The target is a DUF2190 family protein from Bradyrhizobium, or possibly one domain of it.

Target sequence: MAALSNLVNITARLADISAASTAYVASPVTGKLYSASSCLQGGITGSDCTWSMTINGVAVANSTVTVTASGSAAGDVDSIDFGQFDPPLVNKGDTLGFVSAGESSTTAAAQFSAVVRV

Starting binder sequence: MERENRTLTLEEAKELIEKLAEAGKEEIAQALTELIERAVEAGEFDKERMQDVGQAAEEGFDDEEERQEIAQWLQAFRQLIYEIAEELEEES

Backbone model:
Amino acid sequence: MAALSNLVNITARLADISAASTAYVASPVTGKLYSASSCLQGGITGSDCTWSMTINGVAVANSTVTVTASGSAAGDVDSIDFGQFDPPLVNKGDTLGFVSAGESSTTAAAQFSAVVRV
Amino acid sequence: MERENRTLTLEEAKELIEKLAEAGKEEIAQALTELIERAVEAGEFDKERMQDVGQAAEEGFDDEEERQEIAQWLQAFRQLIYEIAEELEEES
């Protein structure tokens, strides 16, 4: 039976998205980085924070996402969709990085998801 | 399929490496040379060394436009090296 393109979800967690830190996870598959998202595990206080992605340490263009502190709560999702552009290739075994930045005033955990299209 | 994303030839990669060395970025230039040699001679993609280069590029250029330009070249370079290594591995 012929296989259709599949979406593989790859997850990582940062304990504090509101400070400069990085979460790493290996991709188990080769494919195109279709999208990525963050899901807050609690509200952020103070300033907004950002995150972006790397592949084997190399920055992914247009991957910077702002996570707004005002009105934030657990379950808030911020995402980027590469499907309308030219999504970068991820090879099996590559290390995906989720790099956060911000000035910490309150620790806020976040769960990340990267979707690779095989 | 032809895309408007970056395409990098081995010749272009070697020219970039020479320019980086002349500009005083010898650590990056040496690492890129090693990545090419490992891929061509042994069919190996040295992921750890590629990570070192990515970090060096983020830290080693002051200008945001230069960092973005280098990052785009490194994305293309990463794919070039991976494909060279993959092709040799499959032949053995």

All structures here are predicted, and every verdict on binding comes from scoring their interfaces rather than from measurement.

## Positions 47, 78 and 82

Q: What happens if the binder takes K to E at position 47, R to F at 78 and Y to H at 82?

A: The candidate ranks lower than the starting design, which stays in place. It has no reliable docked position. Originally, K47 in helix 3 hydrogen-bonds to target T95 and the G93 backbone, while in helix 4, R78 forms a salt bridge with target D94 and Y82 rests against target N91. Removing positive charges and adding a negative one near that aspartate is a plausible cause, though the changes are not tested separately here.

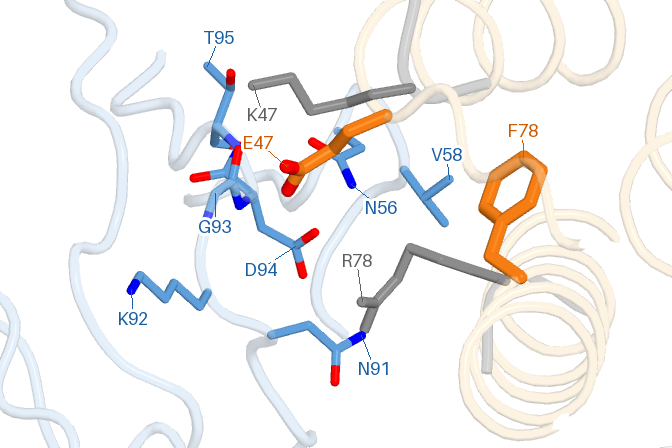
K47E and R78F are overlaid on the earlier pose near target N56, D94 and T95, with old side chains gray, new ones orange and target residues blue. Throughout, dashed lines are the polar contacts of just the one model drawn; the text follows the consensus of the predictions, so the two can differ.

## Positions 2, 51 and 68

Q: What about E to S at position 2, Q to F at 51 and Q to N at 68?

A: The modelled interaction gets much stronger, and all three changes carry forward. In helix 3, F51 keeps the glutamine's contacts with target N56 and G57, including a backbone hydrogen bond to N56, and also reaches Y24 and T95. Its ring offers a broad surface to lay against them. In helix 4, N68 hydrogen-bonds to the side chain and backbone of target N62, where Q68 had no lasting contact. Position 2 stays free of the target. Either 51 or 68, or both, could explain the gain.

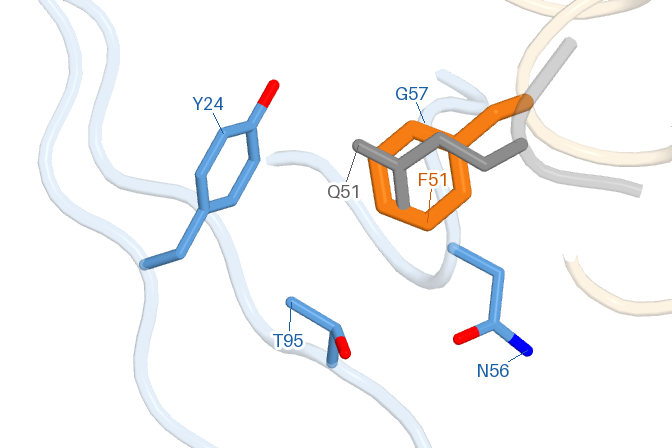
Q51F is shown with target Y24, N56, G57 and T95.

## Position 50

Q: How does M to L at position 50 fare?

A: It is predicted to bind far worse and is dropped. M50, in helix 3, lies against target N56 and V58, whereas the leucine version cannot be placed with confidence. Both residues are hydrophobic, so shape probably matters: methionine is long and flexible, while leucine is shorter and branched.

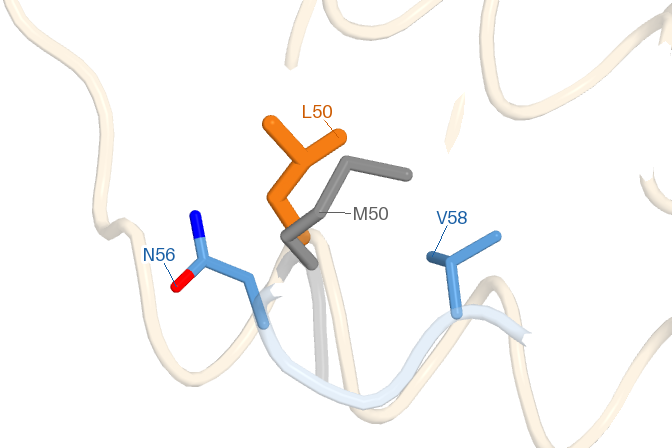
M50L is overlaid on the earlier pose beside target N56 and V58.

## Position 82

Q: What does Y to H at position 82 do by itself?

A: The ranking is about the same, and Y82 stays. Histidine rests against target N91 as tyrosine does, although binder Q79 loses its hydrogen bond to that residue. A smaller polar ring seems adequate, which suggests that the first candidate's trouble lies at 47 or 78.

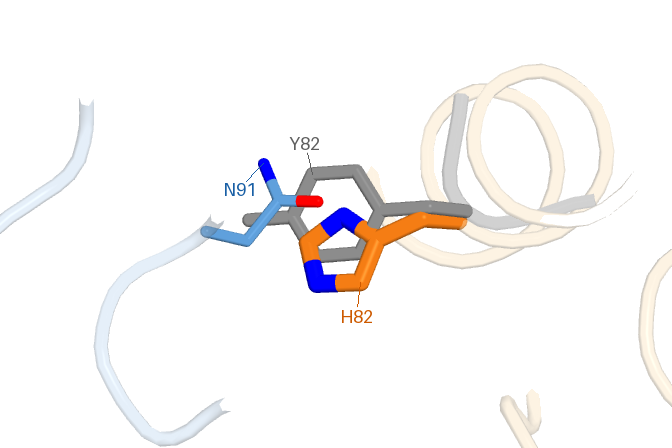
Y82H is shown beside target N91.

## Position 79

Q: And Q to R at position 79, in helix 4?

A: This candidate ranks higher and becomes the best design so far. Arginine keeps the contact with target L89, a leucine suited to its long hydrocarbon stem, but gives up the glutamine's hydrogen bond to target N91. Binder R78 now bonds to N91, binder N5 bonds to the target P87 backbone, and binder F45 meets target N56. Some contact near target A61 and N62 is lost. The benefit may come from this wider adjustment, since R79 itself gains no partner.

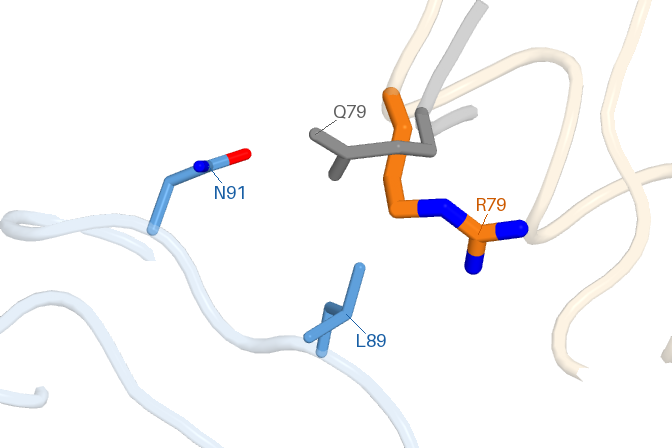
Q79R is shown with target L89 and N91.

## Positions 71 and 88

Q: Where do A to Y at position 71 and L to K at 88, both in helix 4, leave the design?

A: The result is superior by the score, and both changes are kept. Binder A71 touches only target A59, while the larger tyrosine spans A59 and A61, small residues that leave room for a ring. The binder's N-terminal loop also gains contacts: M1 and S2 meet target N62, and R3 hydrogen-bonds to the target A61 backbone. Position 88 has no persistent contact before or after, making Y71 the likelier contributor, though it is not tested alone.

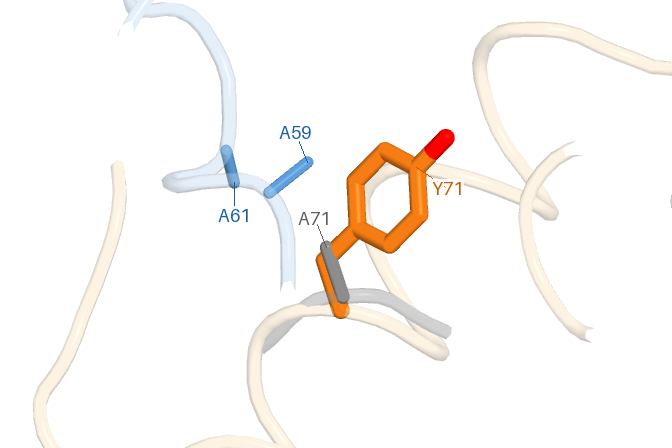
A71Y is shown with target A59 and A61.

## Positions 3, 71 and 79

Q: What follows from R to N at position 3, Y to F at 71 and R to K at 79?

A: Predicted binding falls sharply, so the changes are discarded. R3 hydrogen-bonds to the backbone of target A61 and N62 and leans on target F82 and P88, but the shorter asparagine holds none of these. F71 lies over target V58 and A59 instead of A59 and A61, and K79 lets go of target L89. Binder N68 also loses its bonds to target N62, and binder N5 its bond to the target L89 backbone. Even conservative-looking swaps can accompany widespread losses, and the blame cannot be divided here.

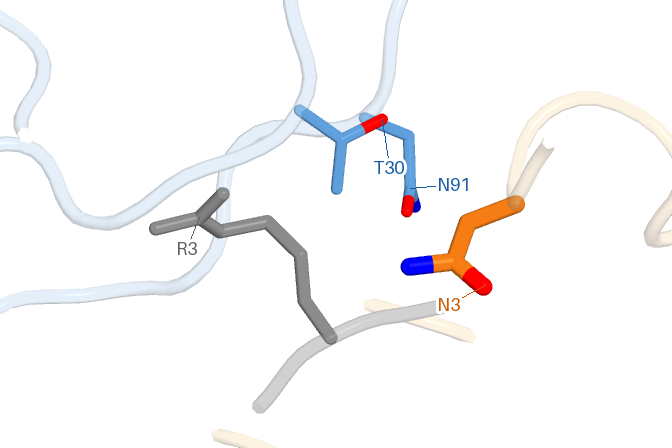
R3N is shown with the old binder overlaid on the new pose and target T30 and N91 drawn.

## Positions 54 and 82

Q: Suppose the changes are G to L at position 54 and Y to F at 82?

A: The candidate ranks far lower and is set aside. No dependable pose emerges. G54, in helix 3, just grazes target G57 and V58, so there may be little space for leucine. F82 keeps a ring but lacks the hydroxyl of the tyrosine beside target N91. Crowding at 54 is the more obvious suspect, although both changes could contribute.

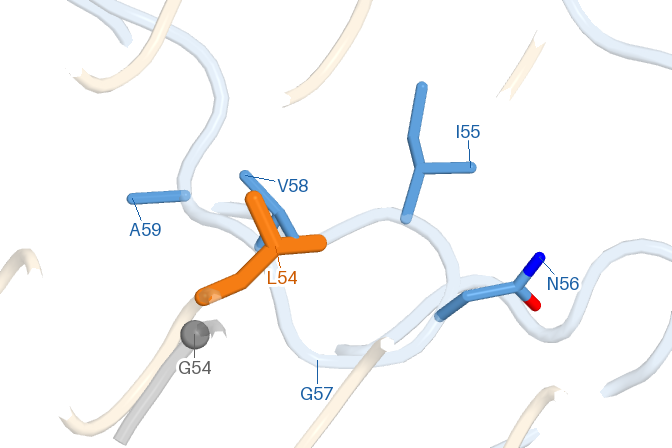
G54L is overlaid on the earlier pose beside target I55 through A59.

## Positions 5 and 78

Q: What comes of N to I at position 5 with R to Y at 78?

A: The pair is far inferior by the score and is not kept. Binder N5 hydrogen-bonds to target D86 and the backbone of D86, P87 and L89. R78 bonds to target N91 and the L89 backbone, besides pairing with D94. Isoleucine's side chain cannot hydrogen-bond, and tyrosine cannot form a salt bridge. Either loss might explain why the binder's placement becomes uncertain.

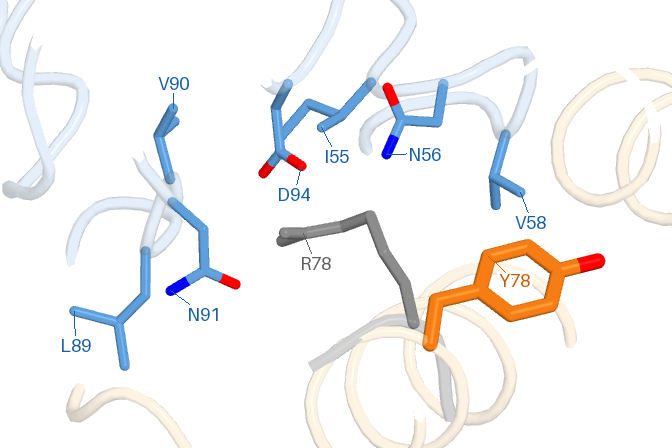
R78Y is overlaid on the earlier pose near target I55, N56, L89, N91 and D94.

## Positions 3, 4 and 75

Q: How about R to E at position 3, E to L at 4 and Q to L at 75?

A: The modelled interaction gets much weaker, and the best design so far stands. The candidate has no trustworthy pose. Glutamate cannot donate hydrogen bonds to the target backbone as R3 does. Leucine likewise cannot replace the bonds from Q75, in helix 4, to the backbone of target V58 and A59. Binder E4 only brushes target D86, so the other changes seem likelier causes.

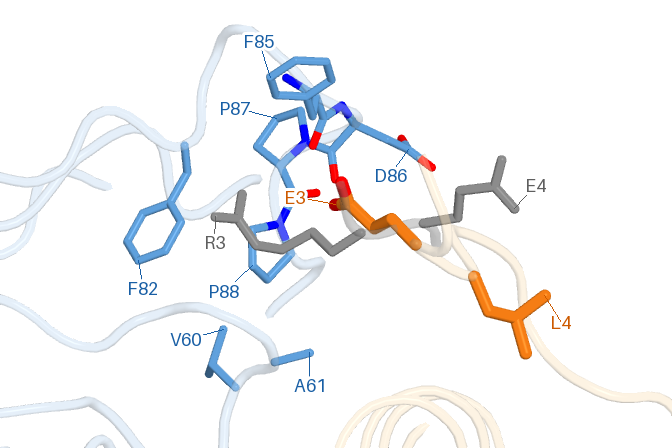
R3E and E4L are overlaid on the earlier pose near target A61, F82, D86 and P88.

## Positions 3, 47 and 68

Q: What is the effect of R to K at position 3, K to P at 47 and N to F at 68?

A: This set ranks much lower and goes no further. The prediction settles on no clear arrangement. Lysine retains R3's charge but lacks its flat hydrogen-bonding head. Proline cannot make K47's bonds to target G93 and T95 and may disturb helix 3. Phenylalanine removes the amide with which N68 holds target N62. Any of these could be responsible.

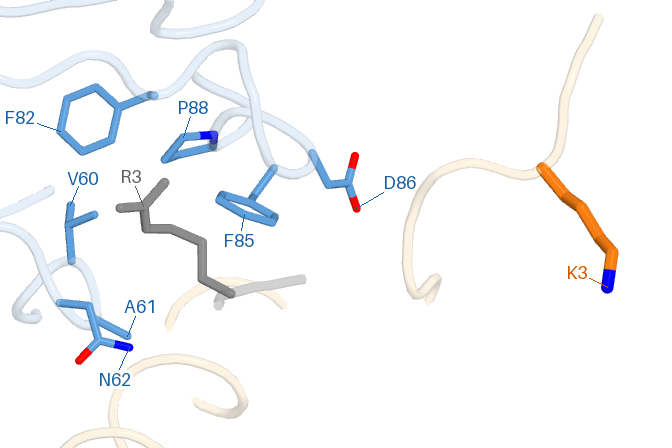
R3K is overlaid on the earlier pose near target A61, N62, F82 and P88.

## Positions 1, 51 and 54

Q: Where does the design go with M to F at position 1, F to V at 51 and G to Q at 54?

A: It is expected to bind far worse, so none is adopted. Its docking is unresolved, leaving only the old contacts as a guide. M1 lies against target N62, where a rigid ring may fit differently. Valine is probably too short to cover target Y24 and T95 as F51 does, and glutamine adds bulk at 54, close to target G57 and V58.

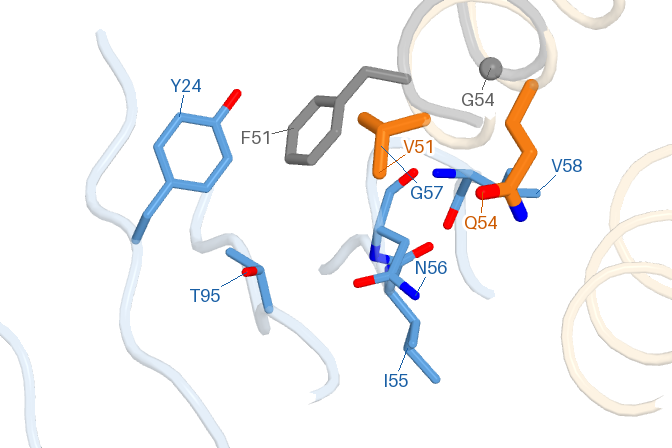
F51V and G54Q are overlaid on the earlier pose near target Y24, N56, G57, V58 and T95.

## Positions 45, 68 and 71

Q: What about F to M at position 45, N to L at 68 and Y to W at 71?

A: The ranking drops steeply, and the candidate is passed over. It finds no convincing position on the target. F45, in a binder loop, only skims target N56. Leucine at 68 resembles asparagine in shape but cannot make its side-chain bonds to target N62, and tryptophan may be too wide over target A59 and A61. Their separate effects remain unknown.

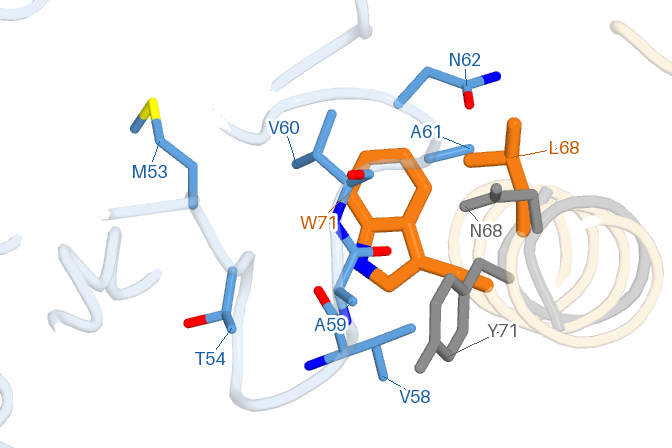
Y71W and N68L are overlaid on the earlier pose near target A59, A61 and N62.

## Position 54

Q: What does G to T at position 54 do alone?

A: By the score it is far inferior, and glycine stays. Threonine is enough to leave the complex without a credible pose. Together with the leucine and glutamine candidates, this suggests that helix 3 passes too close to target G57 and V58 to fit such side chains. A residue with hardly any contact can matter because of the space it leaves.

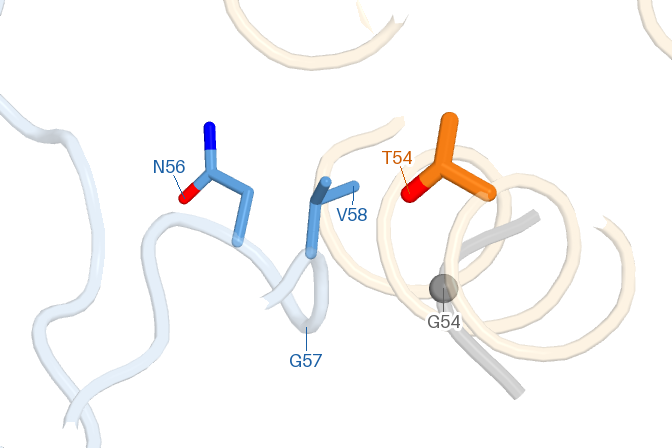
G54T is overlaid on the earlier pose beside target N56, G57 and V58.

## Positions 79 and 82

Q: How do R to A at position 79 and Y to D at 82 compare?

A: They rank far lower and are not carried forward. Alanine scarcely reaches target L89, which R79 lies against. Aspartate trades the ring's contact with target N91 for a hydrogen bond. Farther away, binder M1 and S2 lose target N62, and R3 loses its bond to target A61, although N68 gains contact with N62. The new bond apparently does not make up for the lost contacts.

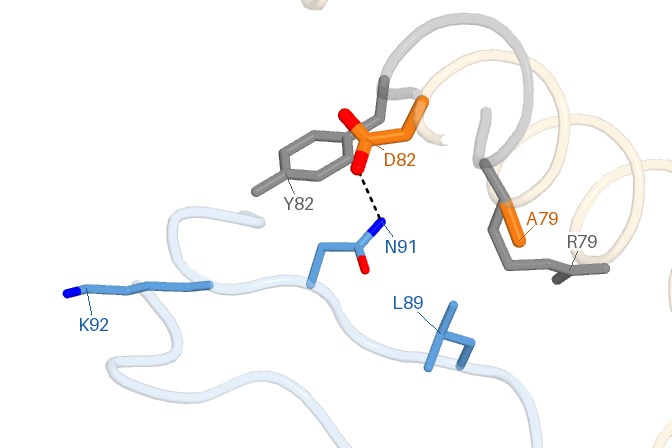
Y82D and R79A are shown with target L89, N91 and K92.

## Position 31

Q: What happens with A to L at position 31?

A: Predicted binding is essentially unchanged, and A31 stays. Neither residue at this site in helix 2 makes lasting contact with the target, so the extra hydrophobic surface appears to add nothing to the interface.

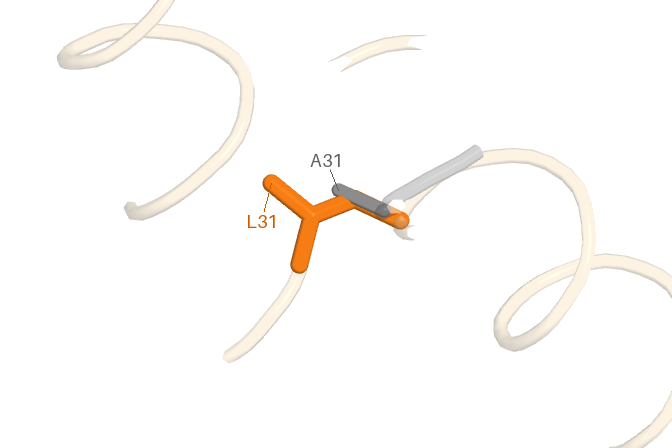
A31L is shown with no target residue close enough to draw.

## The overall best design

The best design carries E to S at position 2, Q to F at 51, Q to N at 68, A to Y at 71, Q to R at 79 and L to K at 88. It ranks far higher than the start, and its interface is predicted with confidence.

Final binder sequence: MSRENRTLTLEEAKELIEKLAEAGKEEIAQALTELIERAVEAGEFDKERMFDVGQAAEEGFDDEEERNEIYQWLQAFRRLIYEIAEEKEEES

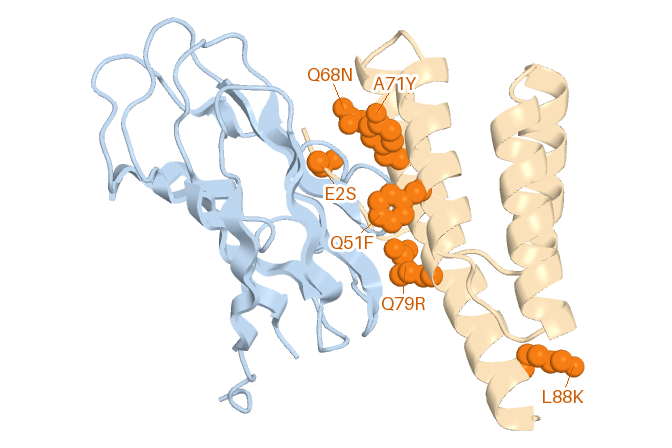
The whole final complex has the target in pale blue, the binder in pale orange and the side chains that differ from the start as orange spheres.

## What this target wants

The predictions favor a close fit along the target loop from N56 to N62. On the binder, that means an aromatic ring at 51 reaching target Y24 and T95, flexible methionine at 50 and hydrophobic L74 against target V58, glycine at 54, and tyrosine at 71 over target A59 and A61.

They also favor hydrogen-bond donors, many directed at exposed target backbone. Binder R3 and N68 hold the region around target N62, N5 holds D86, P87 and L89, Q75 holds V58 and A59, and K47 holds G93 and T95. Binder R78 supplies a positive charge for target D94. Arginine suits 79 beside target L89, and tyrosine or histidine suits 82 beside target N91.

The clearest things to avoid are leucine at 50 and added bulk at 54, each supported by a single change. The combined changes also argue, less directly, against shortening 51 or 79 and against replacing the polar anchors with hydrophobic or acidic side chains.